The target was magnesium-dependent phosphatase-1 from Plasmodiophoridae.

Target sequence: MMSGQRLIAFDLDGTIWSPEMYELWGGGGPPFRPHATTGDVVDQQGTRVRMLGDTRSILARVHETNDPSVVLAISSRTDEPDWAQICLNTMEVRPGIALKRLFTYECISKSAKTEHFRELNRKTGIPFSNMVFFDNEPGNIRLVSQLGVHCILTPDGVKHSHWQQAMSRLQNP

Starting minibinder sequence: QGFDIDLVNVDLTQEQIEAAEKLSLDEFDAFLESITGEPAGLDAADYTPEQYIAARERRKHKFLIRAEKRLAAR

The two are predicted to dock like this:
Amino acid sequence: MMSGQRLIAFDLDGTIWSPEMYELWGGGGPPFRPHATTGDVVDQQGTRVRMLGDTRSILARVHETNDPSVVLAISSRTDEPDWAQICLNTMEVRPGIALKRLFTYECISKSAKTEHFRELNRKTGIPFSNMVFFDNEPGNIRLVSQLGVHCILTPDGVKHSHWQQAMSRLQNP
Amino acid sequence: QGFDIDLVNVDLTQEQIEAAEKLSLDEFDAFLESITGEPAGLDAADYTPEQYIAARERRKHKFLIRAEKRLAAR
């Protein structure tokens, strides 16, 4: 069996959550606080940064299943890396389970997303063909797919169907 | 190598920002090309027509907000 670990990477702004960090400029941003009723976060001006699609329930199940062959990563070019880190540490997939806890690798920088994936490959040894990428931007999907990563466009957040597609693409023959 | 609007860091005056805000999407793409020297349009084949308009609007908005932030920092 040539199978190894499988890596599923997520974009942040517009994929995991909305609004984008830069949209909070102009008096928003930190401090961020938990939004008690949803597990989202609220910035200084009261803007809720909300998790999109089915992402919360998907990641909660990933946490419960705790499959060691599945590795989660972030690939983000957000304009406010420090704010994104606060949101990752504050948003919850379940009460007491911060979003950040689910991600083993984080590439959060203005490097090209193809460079993020080269770094993930170097750090993990996982081949591109064993990686999936969710992103809401078609341009990123096109560029990263050229490396051999299985890219899935998620214009309205990650849905259960996208997750099923990801798992199917990473199944053995 | 593809065009990357996130790496376009130009110092616009307030007047230039206000003028650029009034540009149509086609005029804005032409404006970006004039300041970078590279084709700046998004590839329409990557999008539905509705997504294409929305993506261009987001890109214009993001560029102008960054330009305002850079101006305020000077």

Every structure and binding change described here was predicted by computation, not observed in an experiment.

The first design, p.Lys62Leu with p.Arg66Lys, was expected to bind far less tightly than its parent, the starting binder. In the parent's third helix, Lys62 rested against the target's Tyr22 and Arg66 against its Trp25, and both formed salt bridges with its Asp79. The variant could not be placed reliably on the target. Losing the charge at 62 may have hurt, but the swaps were not tested separately.

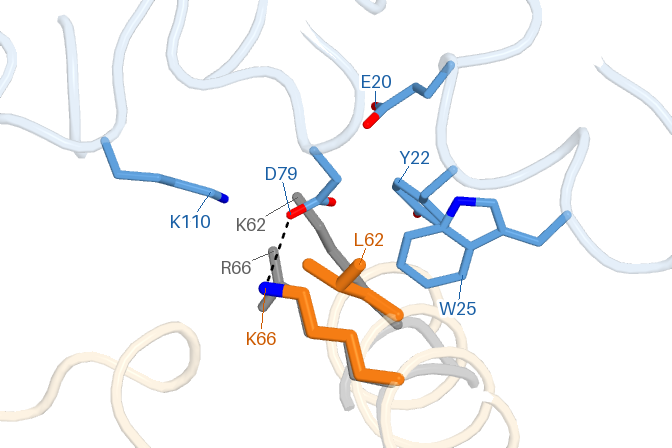
The p.Lys62Leu and p.Arg66Lys swaps near target Tyr22, Trp25 and Asp79, with old side chains in gray, new ones in orange and target residues in blue. These views use one predicted model apiece and draw its polar contacts as dashes; the discussion ignores those that don't recur across predictions.

Against the target, p.Gly2Val made for an essentially unchanged binder in the prediction. Neither glycine nor valine kept a lasting contact with the target from this loop position, and the swap was not kept.

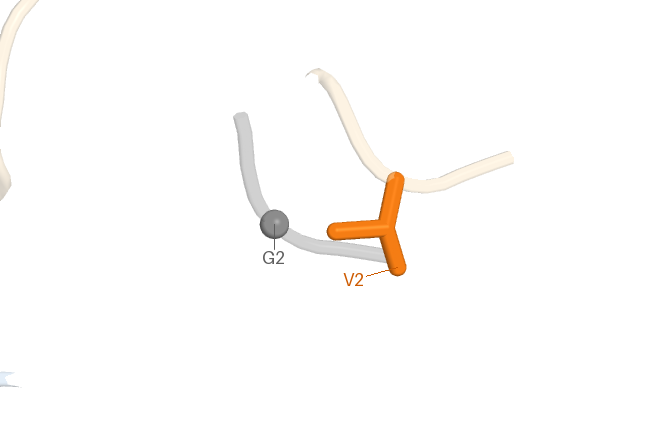
The p.Gly2Val swap, with no target residue near enough to draw.

As far as predicted binding went, p.Leu7Asp with p.Lys69Trp was detrimental. The binder's Leu7, in a loop, had only grazed target Lys110, while Lys69 in the third helix lay against target Trp25 and paired with Glu80. Tryptophan could not preserve that salt bridge, which is one possible cause, though the variant yielded no trustworthy complex to check.

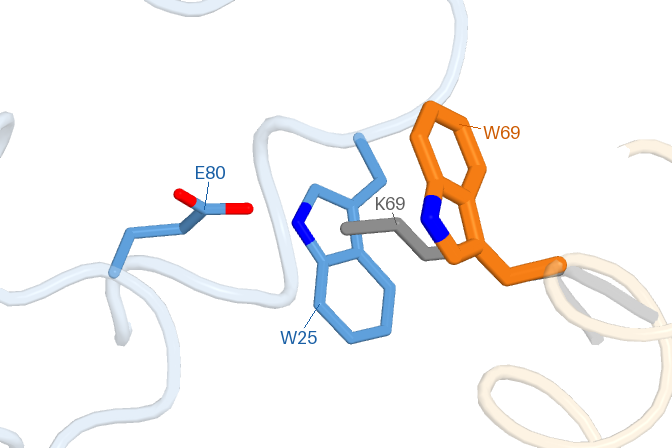
The p.Lys69Trp swap overlaid on the parent's pose, beside target Trp25 and Glu80.

The p.Asp6Glu variant was expected to bind about as well as the parent. The binder's loop residue Asp6 formed salt bridges with target Arg77 and Lys110, and glutamate preserved them, suggesting that the site tolerated a longer acid. Binder Lys62 also no longer sat near the like charge of Lys110, but no clear gain followed, and the parent stayed.

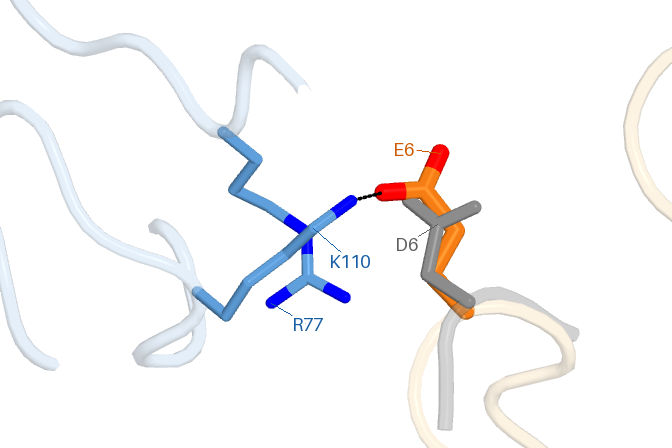
The p.Asp6Glu swap with target Arg77 and Lys110.

At the same position, p.Asp6Tyr made for a far worse predicted binder, with no dependable binding pose. A neutral aromatic ring cannot make the salt bridges that aspartate and glutamate made to target Arg77 and Lys110. The lost charge, perhaps along with the added bulk, was the likely problem.

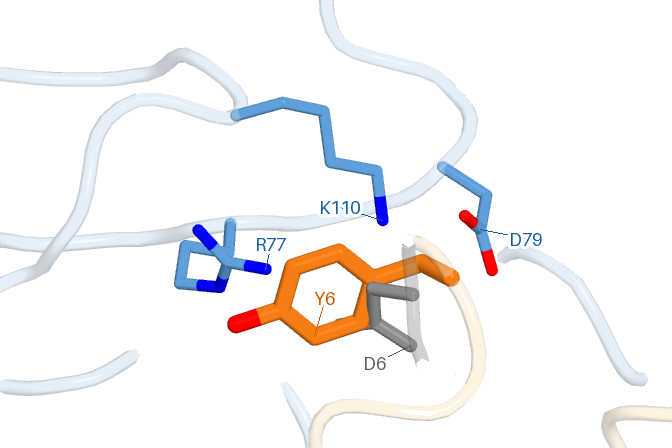
The p.Asp6Tyr swap overlaid on the parent's pose, near target Arg77, Asp79 and Lys110.

For modelled binding, p.His61Ser with p.Lys62Arg was detrimental. Both original residues had leaned on target Tyr22 from the third helix, and how the variant would sit was uncertain. Since arginine kept the positive charge, the cost may have come from losing the histidine ring or from the different shape at 62.

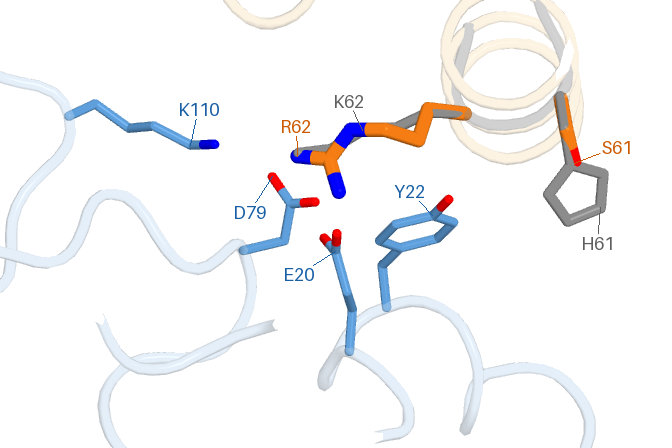
The p.His61Ser and p.Lys62Arg swaps overlaid on the parent's pose, near target Tyr22 and Asp79.

The design carrying p.Asp6Ser and p.Leu7Tyr was predicted to bind less tightly than the parent. Serine removed the charge that had paired with target Arg77 and Lys110, in keeping with the apparent need for an acid there. Without a convincing pose, the effect of the neighboring tyrosine remained unknown.

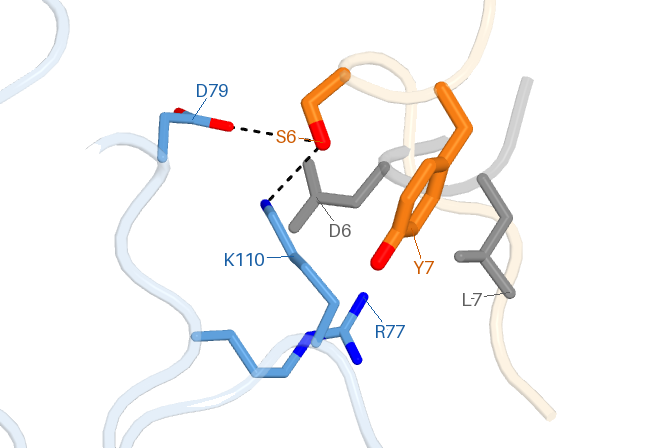
The p.Asp6Ser and p.Leu7Tyr swaps with target Arg77, Asp79 and Lys110.

Together, p.Asp6Phe and p.Arg58Gln made for a far worse binder in the calculation. The parent had salt bridges from Asp6 to target Arg77 and Lys110, and from Arg58, in the third helix, to target Glu137. Both replacements were neutral, and no reliable complex emerged. Lost charge pairing was a plausible cause, although each swap's share was unclear.

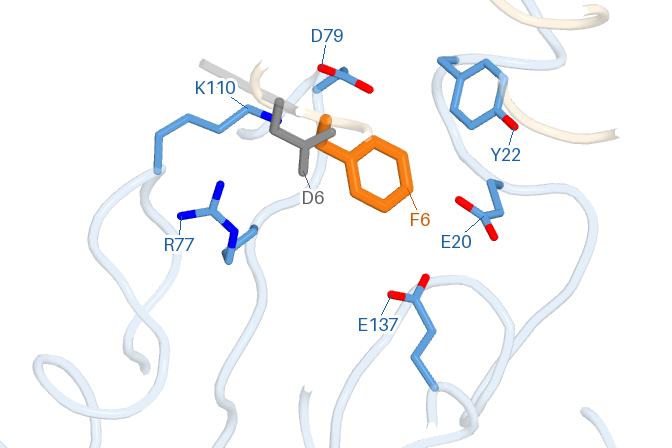
The p.Asp6Phe swap, with target residues including Arg77, Lys110 and Glu137.

As far as computed binding went, p.Leu7Glu with p.Lys62Met was highly detrimental, and the binder's placement was again unresolved. Methionine might still have lain against target Tyr22, but it could not replace the lysine's salt bridge to Asp79. Because Leu7 had made so little contact, suspicion fell on position 62, though the new acid at 7 could also have hurt.

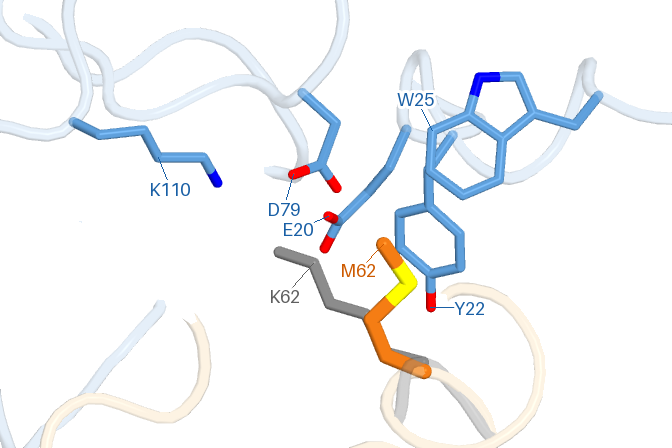
The p.Lys62Met swap overlaid on the parent's pose, near target Tyr22, Trp25 and Asp79.

The p.Ile65Met variant was expected to bind more tightly than the parent, which was still the starting binder. From the third helix, Ile65 had touched target Trp25. Methionine kept that contact and also reached Tyr22, probably because its longer, flexible, unbranched side chain could settle against both aromatic rings. This design became the parent.

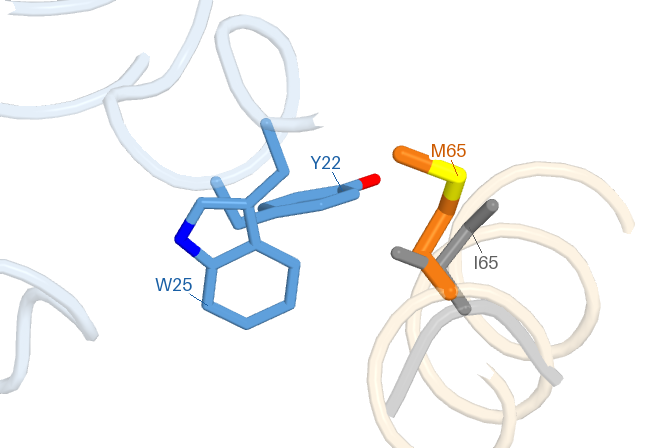
The p.Ile65Met swap with target Tyr22 and Trp25.

Against the target, p.Asp46Trp with p.Arg58Lys made for a better predicted binder. In a binder loop, Asp46 had lain against Arg142 on a target helix and formed a salt bridge with it. Tryptophan gave up the charge pairing but covered both Arg142 and Leu143, a surface suited to a broad ring. Meanwhile, Lys58 kept the salt bridge to target Glu137 and added another to Glu20. Either swap could have supplied the gain, and both were carried forward.

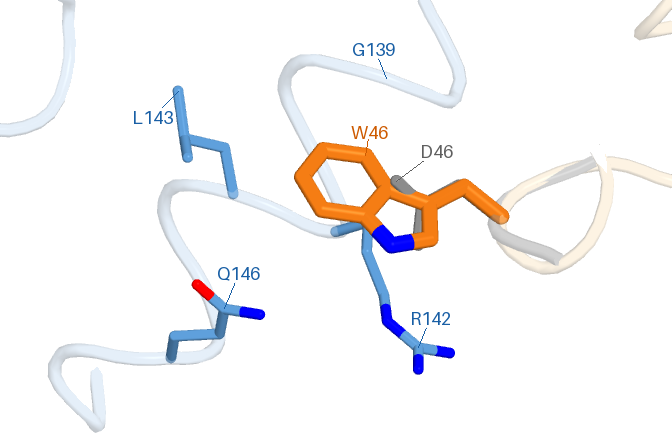
The p.Asp46Trp swap near target Gly139, Arg142, Leu143 and Gln146, with the old binder overlaid on the new pose.

For predicted binding, p.Arg66Gln was detrimental. Glutamine stayed against target Trp25 and avoided the arginine's closeness to the positive Lys110, but it lost the salt bridge to Asp79, which apparently mattered more. Elsewhere, binder His61 left target Tyr22, binder Asp6 came near the like charge of Asp79, and binder Met65 picked up a contact with Glu23.

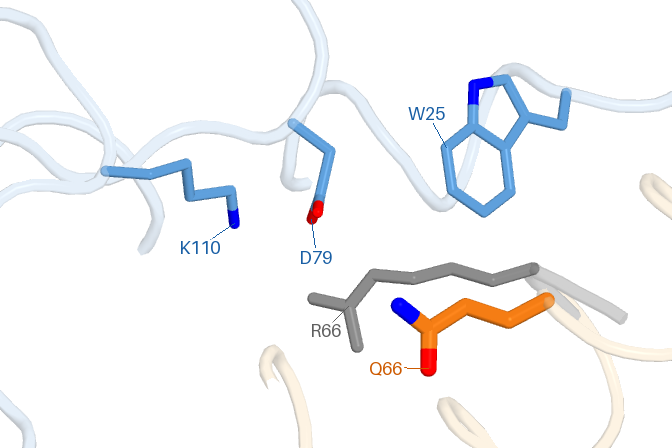
The p.Arg66Gln swap with target Trp25, Asp79 and Lys110.

The p.Lys69Glu variant was expected to bind less tightly than the parent. Glutamate still touched target Trp25 and made a hydrogen bond to the backbone of Gly26, but reversing the charge cost the salt bridge to Glu80. The new bond seemed insufficient compensation. Here too, binder His61 lost target Tyr22 and binder Asp6 approached target Asp79.

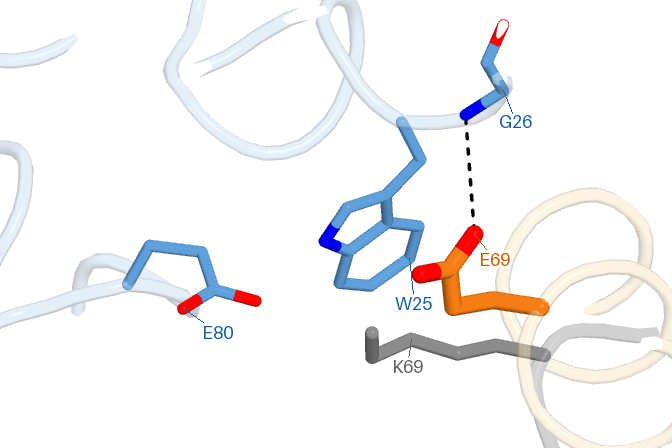
The p.Lys69Glu swap with target Trp25, Gly26 and Glu80.

Next, p.Lys69Ile made for a worse binder in the model. Isoleucine retained the contact with target Trp25 without pairing with Glu80, suggesting that nonpolar contact alone could not stand in for lysine. Binder Asp6 again drew near target Asp79, while binder Arg66 was no longer close to target Lys110.

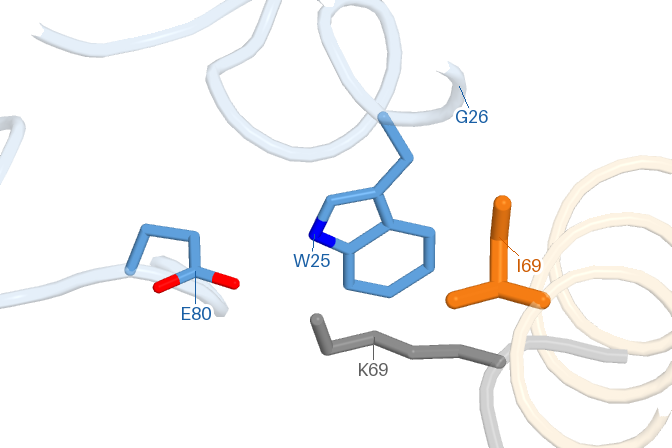
The p.Lys69Ile swap with target Trp25, Gly26 and Glu80.

As far as modelled binding went, p.Asp4Ser with p.Gln51Met was detrimental. The binder's loop residue Asp4 had formed a salt bridge with target Arg77, which serine merely brushed. In the third helix, Gln51 had rested on target Pro138, whereas methionine made only glancing contact with Leu153. Binder Lys62 also lost its salt bridge to target Asp79 and its proximity to Lys110, leaving several possible causes.

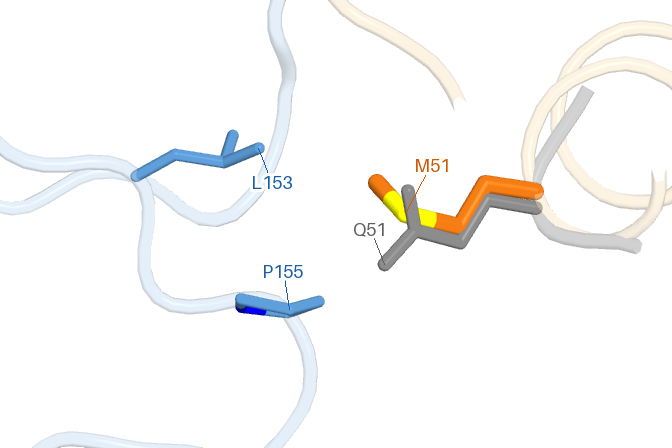
The p.Gln51Met swap near target Leu153 and Pro155, with the old binder overlaid on the new pose.

The design combining p.Asp43Pro and p.Arg59Asp was predicted to bind more tightly than the parent, and both swaps were kept. Contacts did not explain the gain, since neither position 43, in a loop, nor 59, in the third helix, consistently touched the target before or after. Proline may have stiffened the loop, but that is conjecture, and neither swap was tried alone.

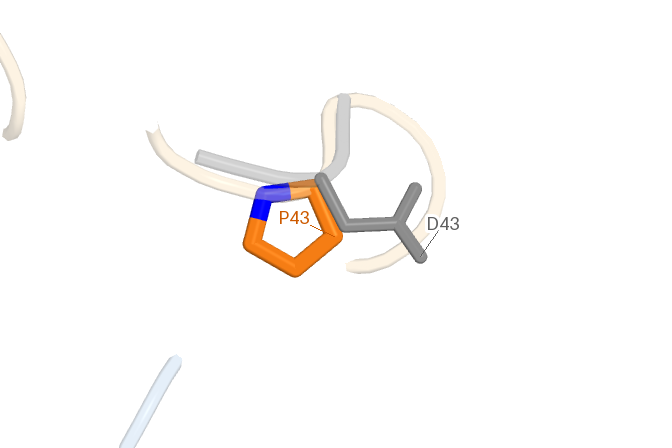
The p.Asp43Pro swap, with no target residue near enough to draw.

Against the target, p.Trp46Tyr made for a worse predicted binder. In this parent, Trp46 lay across target Gly139, Arg142 and Leu143, and tyrosine touched the same residues. With no partner lost, the best guess was that tryptophan's larger ring system covered the patch more fully. Tryptophan stayed.

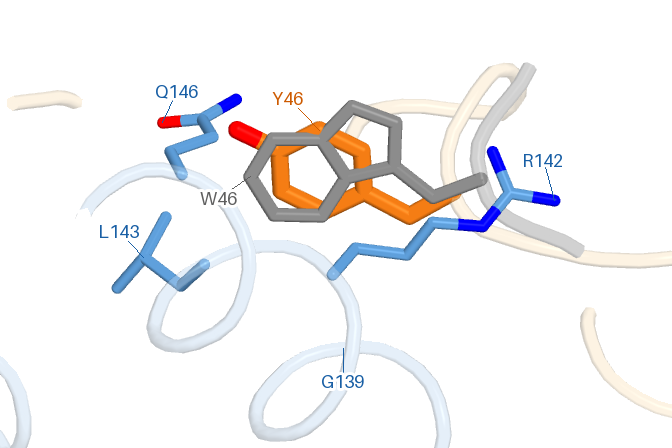
The p.Trp46Tyr swap with target Gly139, Arg142, Leu143 and Gln146.

The best design overall carried p.Asp43Pro, p.Asp46Trp, p.Arg58Lys, p.Arg59Asp and p.Ile65Met. It was predicted to bind far better than the starting binder, and its interface was modelled with confidence.

Final sequence: QGFDIDLVNVDLTQEQIEAAEKLSLDEFDAFLESITGEPAGLPAAWYTPEQYIAAREKDKHKFLMRAEKRLAAR

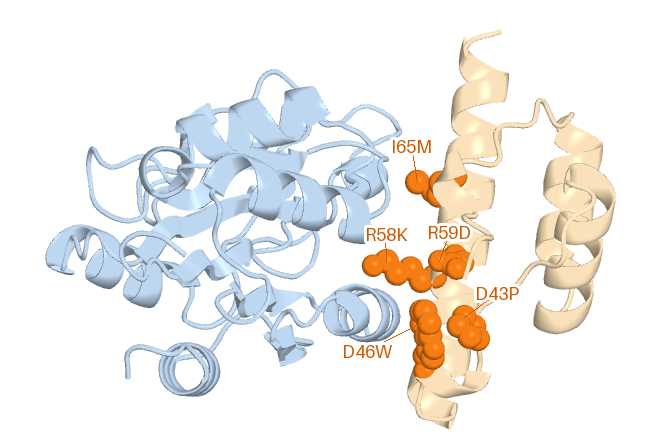
The whole final complex, with the target in pale blue, the binder in pale orange and side chains that differ from the start as orange spheres.

The predictions favored a binder that matched this target's charged loops. The binder's Asp4 faced target Arg77, and position 6 needed an acid, either aspartate or glutamate, for Arg77 and Lys110. Along the third helix, positive side chains met the target's acids: Lys58 paired with Glu20 and Glu137, and Lys62 and Arg66 with Asp79. Lysine was also preferred at 69, against target Trp25, although its salt bridge to Glu80 was absent from the final model.

For packing, the predictions favored methionine over isoleucine at binder position 65, spanning target Tyr22 and Trp25, and tryptophan over tyrosine at 46, on the target helix bearing Arg142 and Leu143. The binder's His61 on target Tyr22, and its Tyr47 and Gln51 on target Pro138, completed the interface. The clearest things to avoid were a neutral residue at 6, loss of the positive charge at 66 or 69, and a smaller ring at 46. Changes at 4, 7, 51, 61 and 62 also fared poorly, but they were tried only in pairs, so those warnings are less certain.